# Designing a nanobody against a Planococcus PepSY domain protein

A glutamate stands out from a helix on our target, a PepSY domain-containing protein from Planococcus. Beside its negative charge lie an isoleucine and a leucine, and beyond them runs a strand with backbone available for hydrogen bonding. Our binder is a nanobody modelled against this helix and strand.

Target sequence: MKRLSLLVLFLSPLLFGCMQEPQITESEAIAIIEELNTNSFGTAEVISIEYSWGRYELEWENEGNCEWGIDHVDGDDGSVKMKQASIC

Starting nanobody: EVQLVESGGGLVQPGGSLRLSCTTSTSLSSLTRTGWYRQAPGKQRELVASIRSDGRTNYADSMKGRFTISRDNARNTVFLEMNNLTTEDTAVYYCNAMERQSEMYYTMYWGQGTQVTVSS

Modelled complex:
Amino acid sequence: MKRLSLLVLFLSPLLFGCMQEPQITESEAIAIIEELNTNSFGTAEVISIEYSWGRYELEWENEGNCEWGIDHVDGDDGSVKMKQASIC
Amino acid sequence: EVQLVESGGGLVQPGGSLRLSCTTSTSLSSLTRTGWYRQAPGKQRELVASIRSDGRTNYADSMKGRFTISRDNARNTVFLEMNNLTTEDTAVYYCNAMERQSEMYYTMYWGQGTQVTVSS
């Protein structure tokens, strides 16, 4: 919540462009990324998640495959862009 | 571009059942996953169930035991069987599909939704 409390309180019901809630929830973004990065070698686990600028940034790891990465999930439609991937 | 067409929504009494259908414009085996989300008035969209190209299913915890996702690959159709419905299941139900565009990018497609209303 980055709103200035003074301004938001005075204009709350009329503010255009207040906090935009994502259509994709945090738990769904986690599920998308864990499903995408789980394979026969191991199960992926999200270790951090942040939402900003209309998308989630998730850091994940798959210990069984010795793999980790950072993915973005669009907060409105759930589309995924993989930003980093590393292996041992 | 993948097109998704939902059907099967409607009005049902509490305790009732409905079956939703979603027909895709491409083979289900060419999509990373297909599934169902719902959005009740004033709430965020939430996952209901999904099915991957290899047949693996995933359900939201609150849907376990009442809802079943299945598919007919020959007809490019995904189904959601909903049982023991309550008024809290009232929502617009959206079919969705995820398609891999490249090594680094997946696109999510959405249908227009079908209304399910549970009311006595």
């Amino acid at each position: 919540m980055k709103r200035l409390s003074l301004l938001v309180l005075f204009l709350s019901p009329l503010l255009f462009g207040c906090m935009q809630e994502p259509q994709i929830t945090e738990s769904e973004a986690i599920a998308i990324i864990e499903e995408l990065n789980t394979n026969s070698f191991g199960t992926a686990e999200v270790i951090s998640i942040e939402y900003s600028w209309g998308r989630y940034e998730l850091e994940w790891e798959n210990e069984g495959n010795c793999e980790w990465g950072i993915d973005h999930v669009d907060g409105d439609d759930g589309s995924v862009k993989m930003k980093q991937a590393s292996i041992c | 571009e993948v097109q998704l067409v939902e059907s099967g929504g409607g009005l049902v009494q509490p305790g009732g059942s409905l079956r939703l259908s979603c027909t895709t414009s491409t083979s289900l085996s060419s999509l990373t996953r297909t599934g169902w989300y719902r959005q009740a008035p004033g709430k965020q969209r939430e996952l209901v169930a999904s099915i991957r190209s290899d047949g693996r299913t995933n359900y939201a915890d609150s849907m376990k035991g009442r809802f079943t996702i299945s598919r007919d690959n020959a007809r490019n159709t995904v189904f959601l069987e909903m049982n023991n419905l309550t008024t809290e299941d009232t929502a617009v139900y959206y079919c969705n599909a995820m398609e891999r565009q490249s090594e680094m990018y997946y696109t999510m497609y959405w249908g227009q939704g079908t209304q399910v209303t549970v009311s006595s």

Residues are numbered sequentially along each chain, with no antibody numbering scheme. The glutamate is target E35, which the nanobody approaches with CDR1 and CDR2, while CDR3 lies along the target strand from G78 to M82. A script chooses the edits, and each design is compared with the best so far, called the working design. All structures and binding effects here are computed, and however reasonable they look, none has been measured.

1. The first design makes the CDR3 edit E103→T, and the calculation is indifferent. Glutamate and threonine alike only graze target M82, so neither the charge nor the length seems to matter much here. The starting nanobody remains the working design.

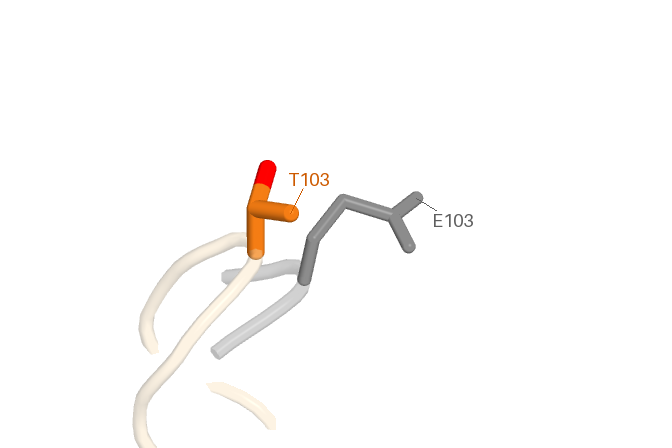
E103→T, with no target residue near enough to draw; in the close-ups, old side chains are gray, new ones orange and target residues blue. These views use one predicted model apiece and draw its polar contacts as dashes; the text goes by what most predictions agree on, which may be fewer bonds.

2. R33→E, in CDR1, is strongly disfavored by the calculation. The arginine rests against target E35 and forms a salt bridge with it, whereas the variant cannot be placed reliably on the target. Bringing two negative charges together is the likely problem, and R33 stays.

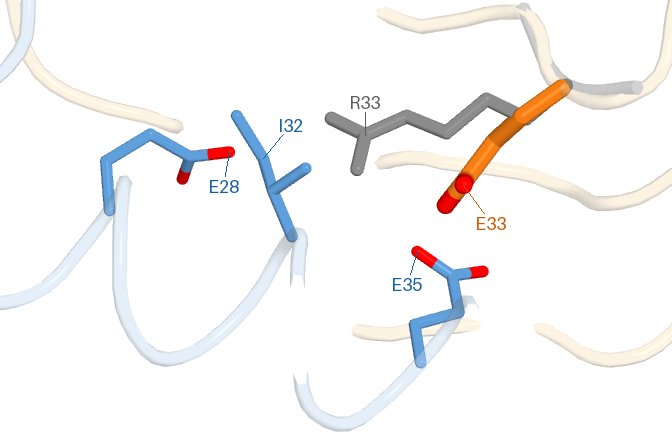
R33→E overlaid on the earlier pose, with target E28, I32 and E35.

3. With S50→P in CDR2 and E103→V in CDR3, the modelled interface deteriorates sharply. The original residues only brush target E35 and M82, respectively, yet the variant has no dependable binding pose. Proline could disturb the nanobody's backbone, but this design cannot separate the two edits. Both are dropped.

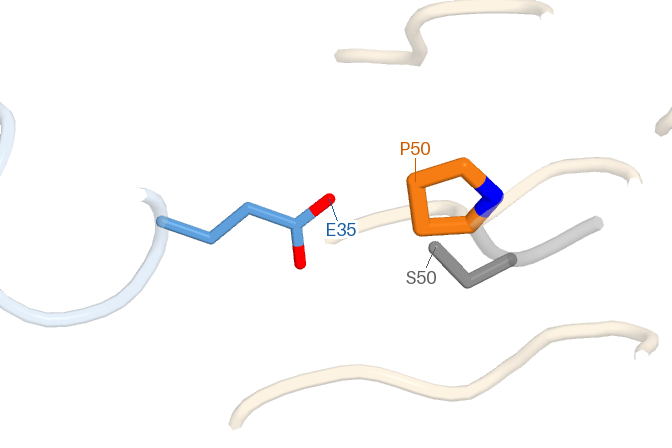
S50→P beside target E35.

4. S50→D alone is also heavily disfavored. Serine sits just within reach of target E35, and with aspartate the model no longer settles on a convincing complex. Charge repulsion may contribute, or the position may be particular about side-chain shape.

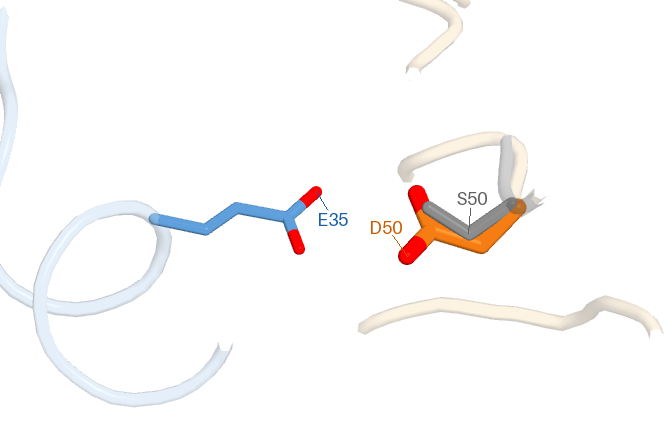
S50→D superimposed on the earlier pose, next to target E35.

5. M104→D, in CDR3, improves the modelled interface. Methionine contributes a backbone-to-backbone hydrogen bond with target M82. Aspartate keeps that bond and also lies against target K81, forming a salt bridge. The gain probably comes from giving this lysine an oppositely charged partner, and D104 enters the working design.

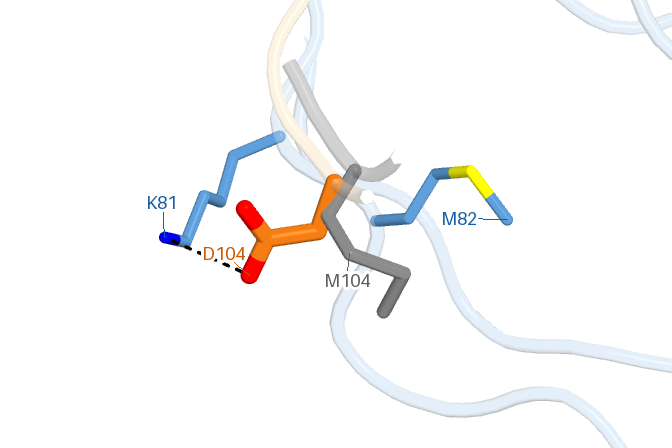
M104→D with target K81 and M82.

6. The CDR2 edit R52→E makes the modelled interface deteriorate badly. Arginine donates a hydrogen bond to the backbone of target E35, and the variant's placement is uncertain. A glutamate side chain cannot donate that bond, and it adds negative charge near an acidic residue. Either could matter, and the edit is discarded.

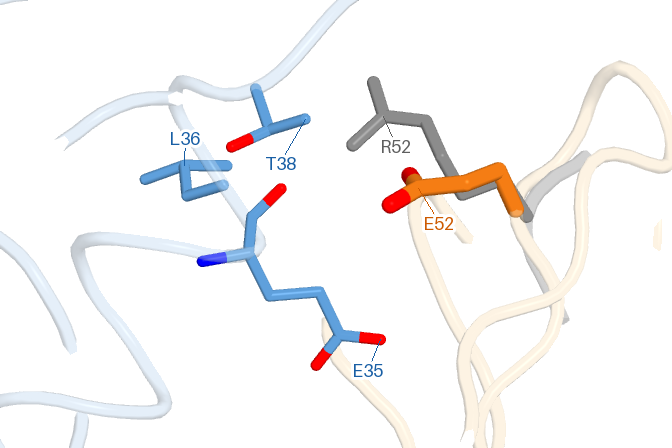
R52→E laid onto the earlier pose, with target E35, L36 and T38.

7. S50→R is disfavored by a wide margin. In the current working design, S50 hydrogen-bonds to target E35, but with arginine no reliable pose emerges. A positive charge might seem ideal beside glutamate, so the result suggests that such a long side chain does not fit.

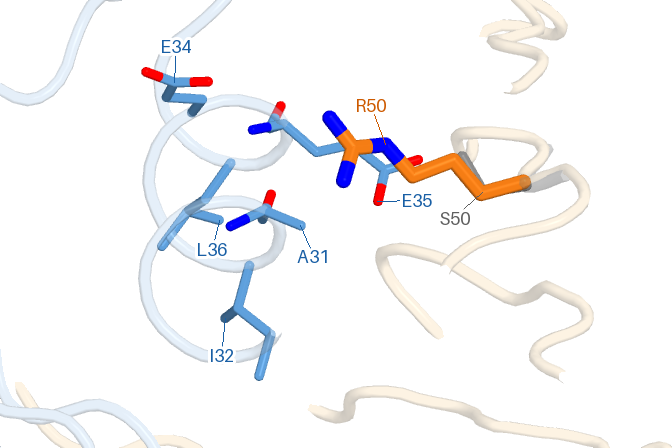
R50 from the S50→R edit, overlaid on the earlier pose with target A31, I32, E34, E35 and L36.

8. R52→H leaves the calculation essentially unmoved. The hydrogen bond to the backbone of target E35 disappears, and histidine makes no lasting contact in its place. That bond therefore looks dispensable, which points to the added negative charge as the trouble in design 6. With nothing gained, R52 stays.

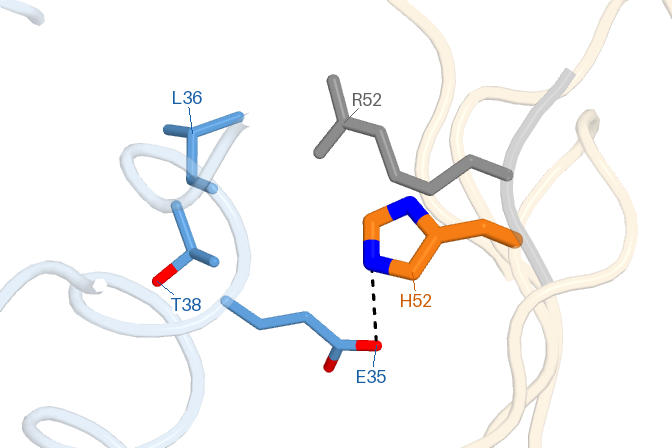
R52→H with target E35, L36 and T38.

9. The calculation strongly disfavors S50→L. Serine's hydrogen bond to target E35 gives way to a complex that cannot be modelled with confidence. Leucine is larger and has no hydroxyl, so both crowding and the loss of a polar partner for the glutamate are plausible causes.

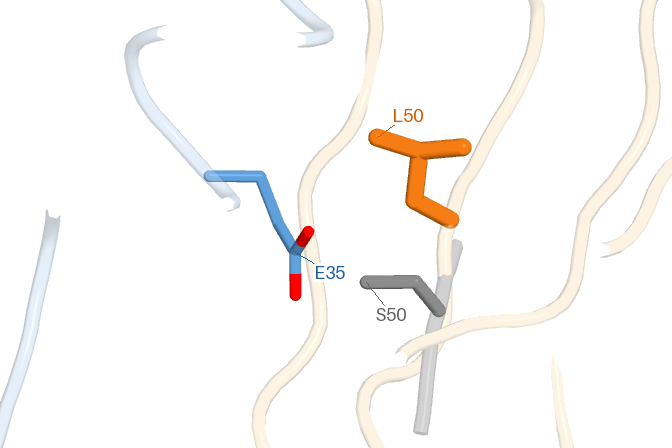
S50→L near target E35.

10. Under the paired CDR3 edits D104→Q and Y105→H, the modelled interface deteriorates. Glutamine keeps the backbone bond to target M82 and leans on that residue, but loses the contact and salt bridge with K81. Tyrosine spans target S79, V80 and K81, while histidine reaches only K81. Nanobody R33 picks up a contact with target I32, evidently too little to compensate. Either edit could be responsible, and neither is kept.

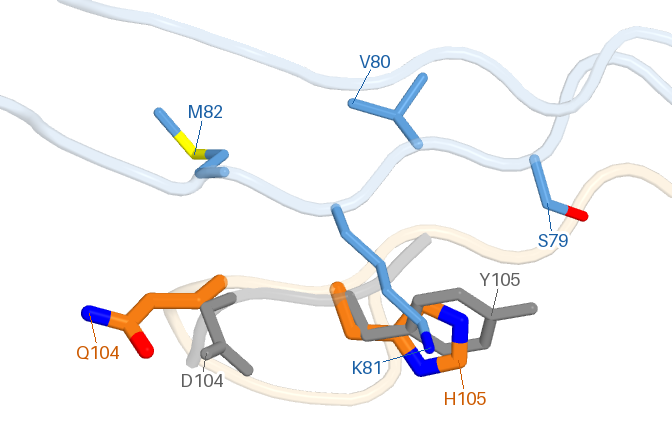
D104→Q and Y105→H with target S79, V80, K81 and M82.

11. R33→F is favored by the calculation. Phenylalanine gives up the salt bridge with target E35 but still lies against that residue, and it reaches L36 as well. Nanobody M98 also gains contact with target V80. Nonpolar packing on the helix appears to be worth more than the charge pair, so design 2 probably suffered from the acid it introduced. F33 joins D104 in the working design.

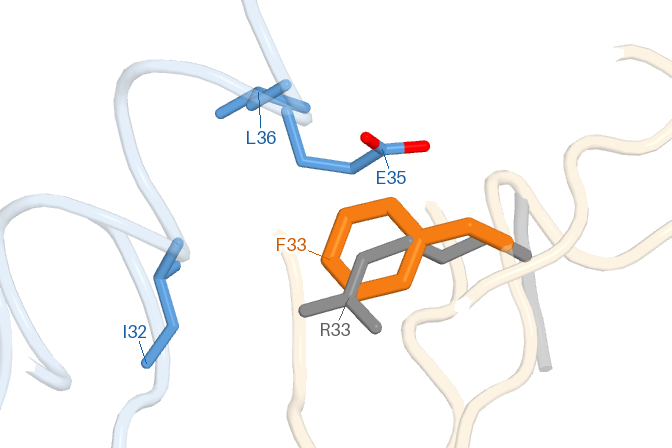
R33→F with target I32, E35 and L36.

12. S50→T makes no appreciable difference to the modelled interface. Threonine preserves the hydrogen bond to target E35 and adds some packing against it, while nanobody R52 forms a salt bridge with the same glutamate. These extra contacts bring no clear benefit, so serine stays, but a second small hydroxyl side chain is tolerated.

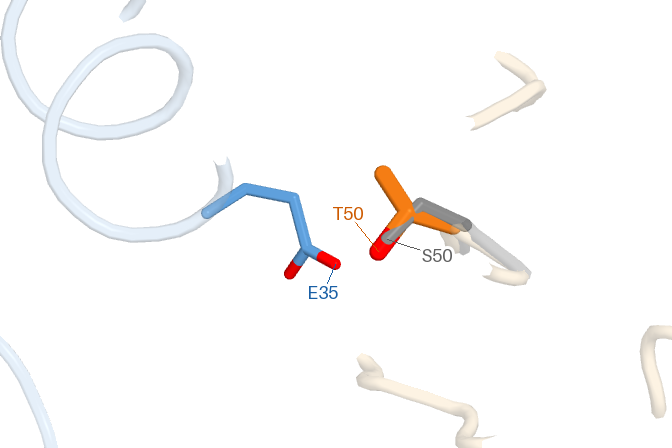
S50→T beside target E35.

13. With S50→G, the modelled interface deteriorates steeply. The hydrogen bond is gone and glycine hardly meets target E35, although nanobody R56 now touches target T38. Glycine cannot crowd anything, so bulk alone does not explain this position. The hydroxyl probably matters, and added backbone flexibility may hurt too.

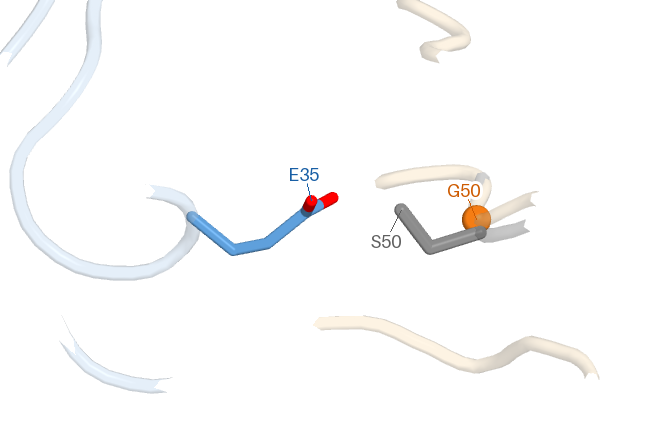
S50→G with target E35.

14. S50→Y is strongly disfavored. The serine's bond to target E35 is lost along with any trustworthy pose. Tyrosine has a hydroxyl, but carries it at the far end of a large ring, and the position seems to need one close to the backbone.

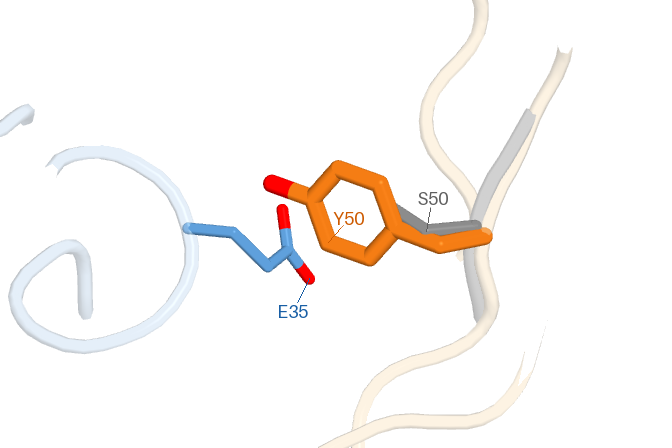
S50→Y placed on the earlier pose, beside target E35.

15. For M108→R, in CDR3, the calculation is deeply unfavorable. Methionine nestles against target I32, D77 and G78, with a backbone hydrogen bond to S79, while the variant finds no secure placement. Despite the nearby aspartate, this spot between helix and strand probably suits a nonpolar side chain better than a long, charged one.

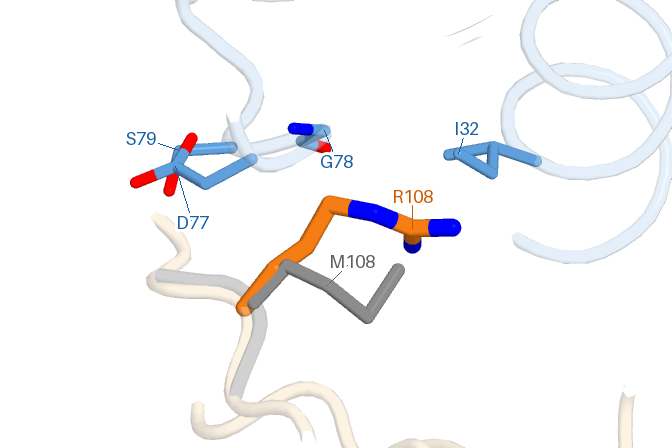
M108→R overlaid on the earlier pose, with target I32, D77, G78 and S79.

16. Y106→I, also in CDR3, brings a large deterioration in the modelled interface. Tyrosine covers target L36, V80 and M82. Isoleucine keeps the backbone bond to V80 but packs only against L36. Nanobody D104 also stops packing against target K81, though M98 gains contact with target I32. The broad ring seems to bridge helix and strand in a way isoleucine cannot, and Y106 stays.

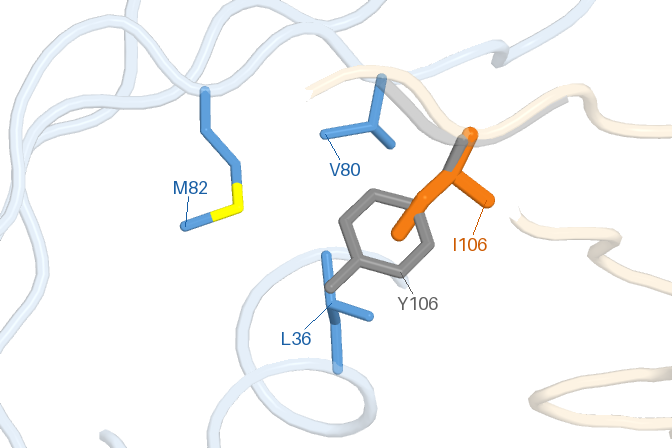
Y106→I with target L36, V80 and M82.

17. The CDR3 edits M98→L and M108→L are together favored by the calculation. L98 only skims target L36 and V80, where methionine sat closely. L108 holds on to target I32 and G78 but loses the D77 contact and the bond to S79. Nanobody F33 now reaches target I32, while Y105 loses contact with target V80 and framework W110 loses its bond to the backbone of target D77. These mostly lost contacts do not explain the gain, and neither edit can be credited alone. Both are carried forward.

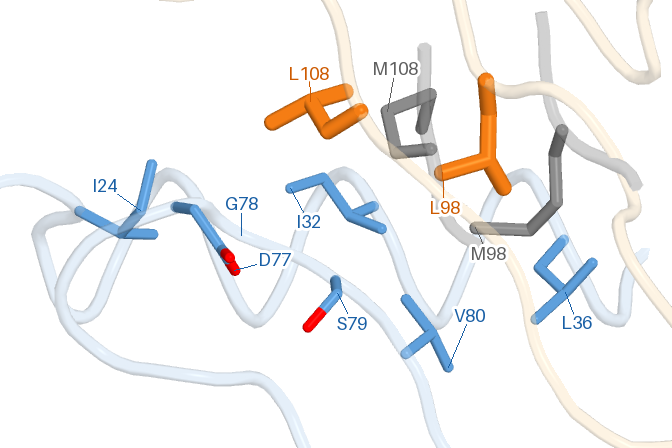
M98→L and M108→L with target I24, I32, L36, D77, G78, S79 and V80.

Design 17 is the best overall, combining R33→F, M98→L, M104→D and M108→L. The calculation favors it greatly over the starting nanobody and predicts its interface with confidence.

Final nanobody: EVQLVESGGGLVQPGGSLRLSCTTSTSLSSLTFTGWYRQAPGKQRELVASIRSDGRTNYADSMKGRFTISRDNARNTVFLEMNNLTTEDTAVYYCNALERQSEDYYTLYWGQGTQVTVSS

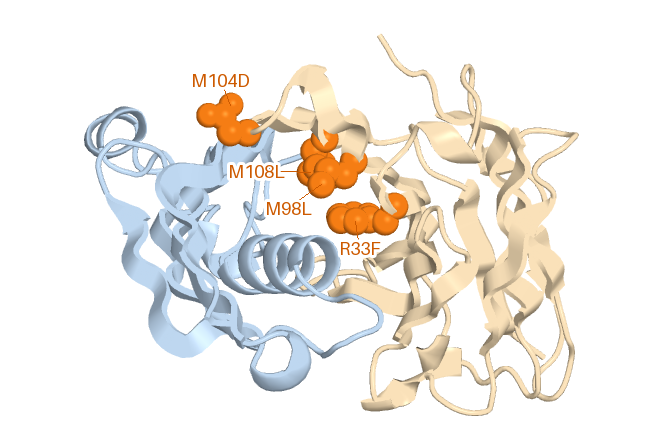
The final complex, with the target in pale blue, the nanobody in pale orange and the side chains that differ from the start as orange spheres.

Along the target's helix, the predictions favor an aromatic ring at nanobody position 33, covering I32, E35 and L36, and a small hydroxyl side chain at 50 to hydrogen-bond with E35. Position 52 accepts arginine or histidine. Framework Y37 and R45 meet target E28, and Q44 meets target T25, though no edit tests them.

Along the strand, the predictions favor CDR3 backbone pairing with target V80 and M82, an aspartate at 104 for target K81, and a broad ring at 106 spanning target L36, V80 and M82. Y105 lies on target S79 and K81, but its value is never isolated. Position 108 suits a nonpolar side chain against target I32 and G78, with leucine favored in company with L98.

The calculation argues against acids at nanobody positions 33, 50 and 52, glycine or bulky residues at 50, arginine at 108 and isoleucine at 106. It favors a binder that pairs a charge with target K81 and meets target E35 with nonpolar packing and a short hydrogen-bond donor.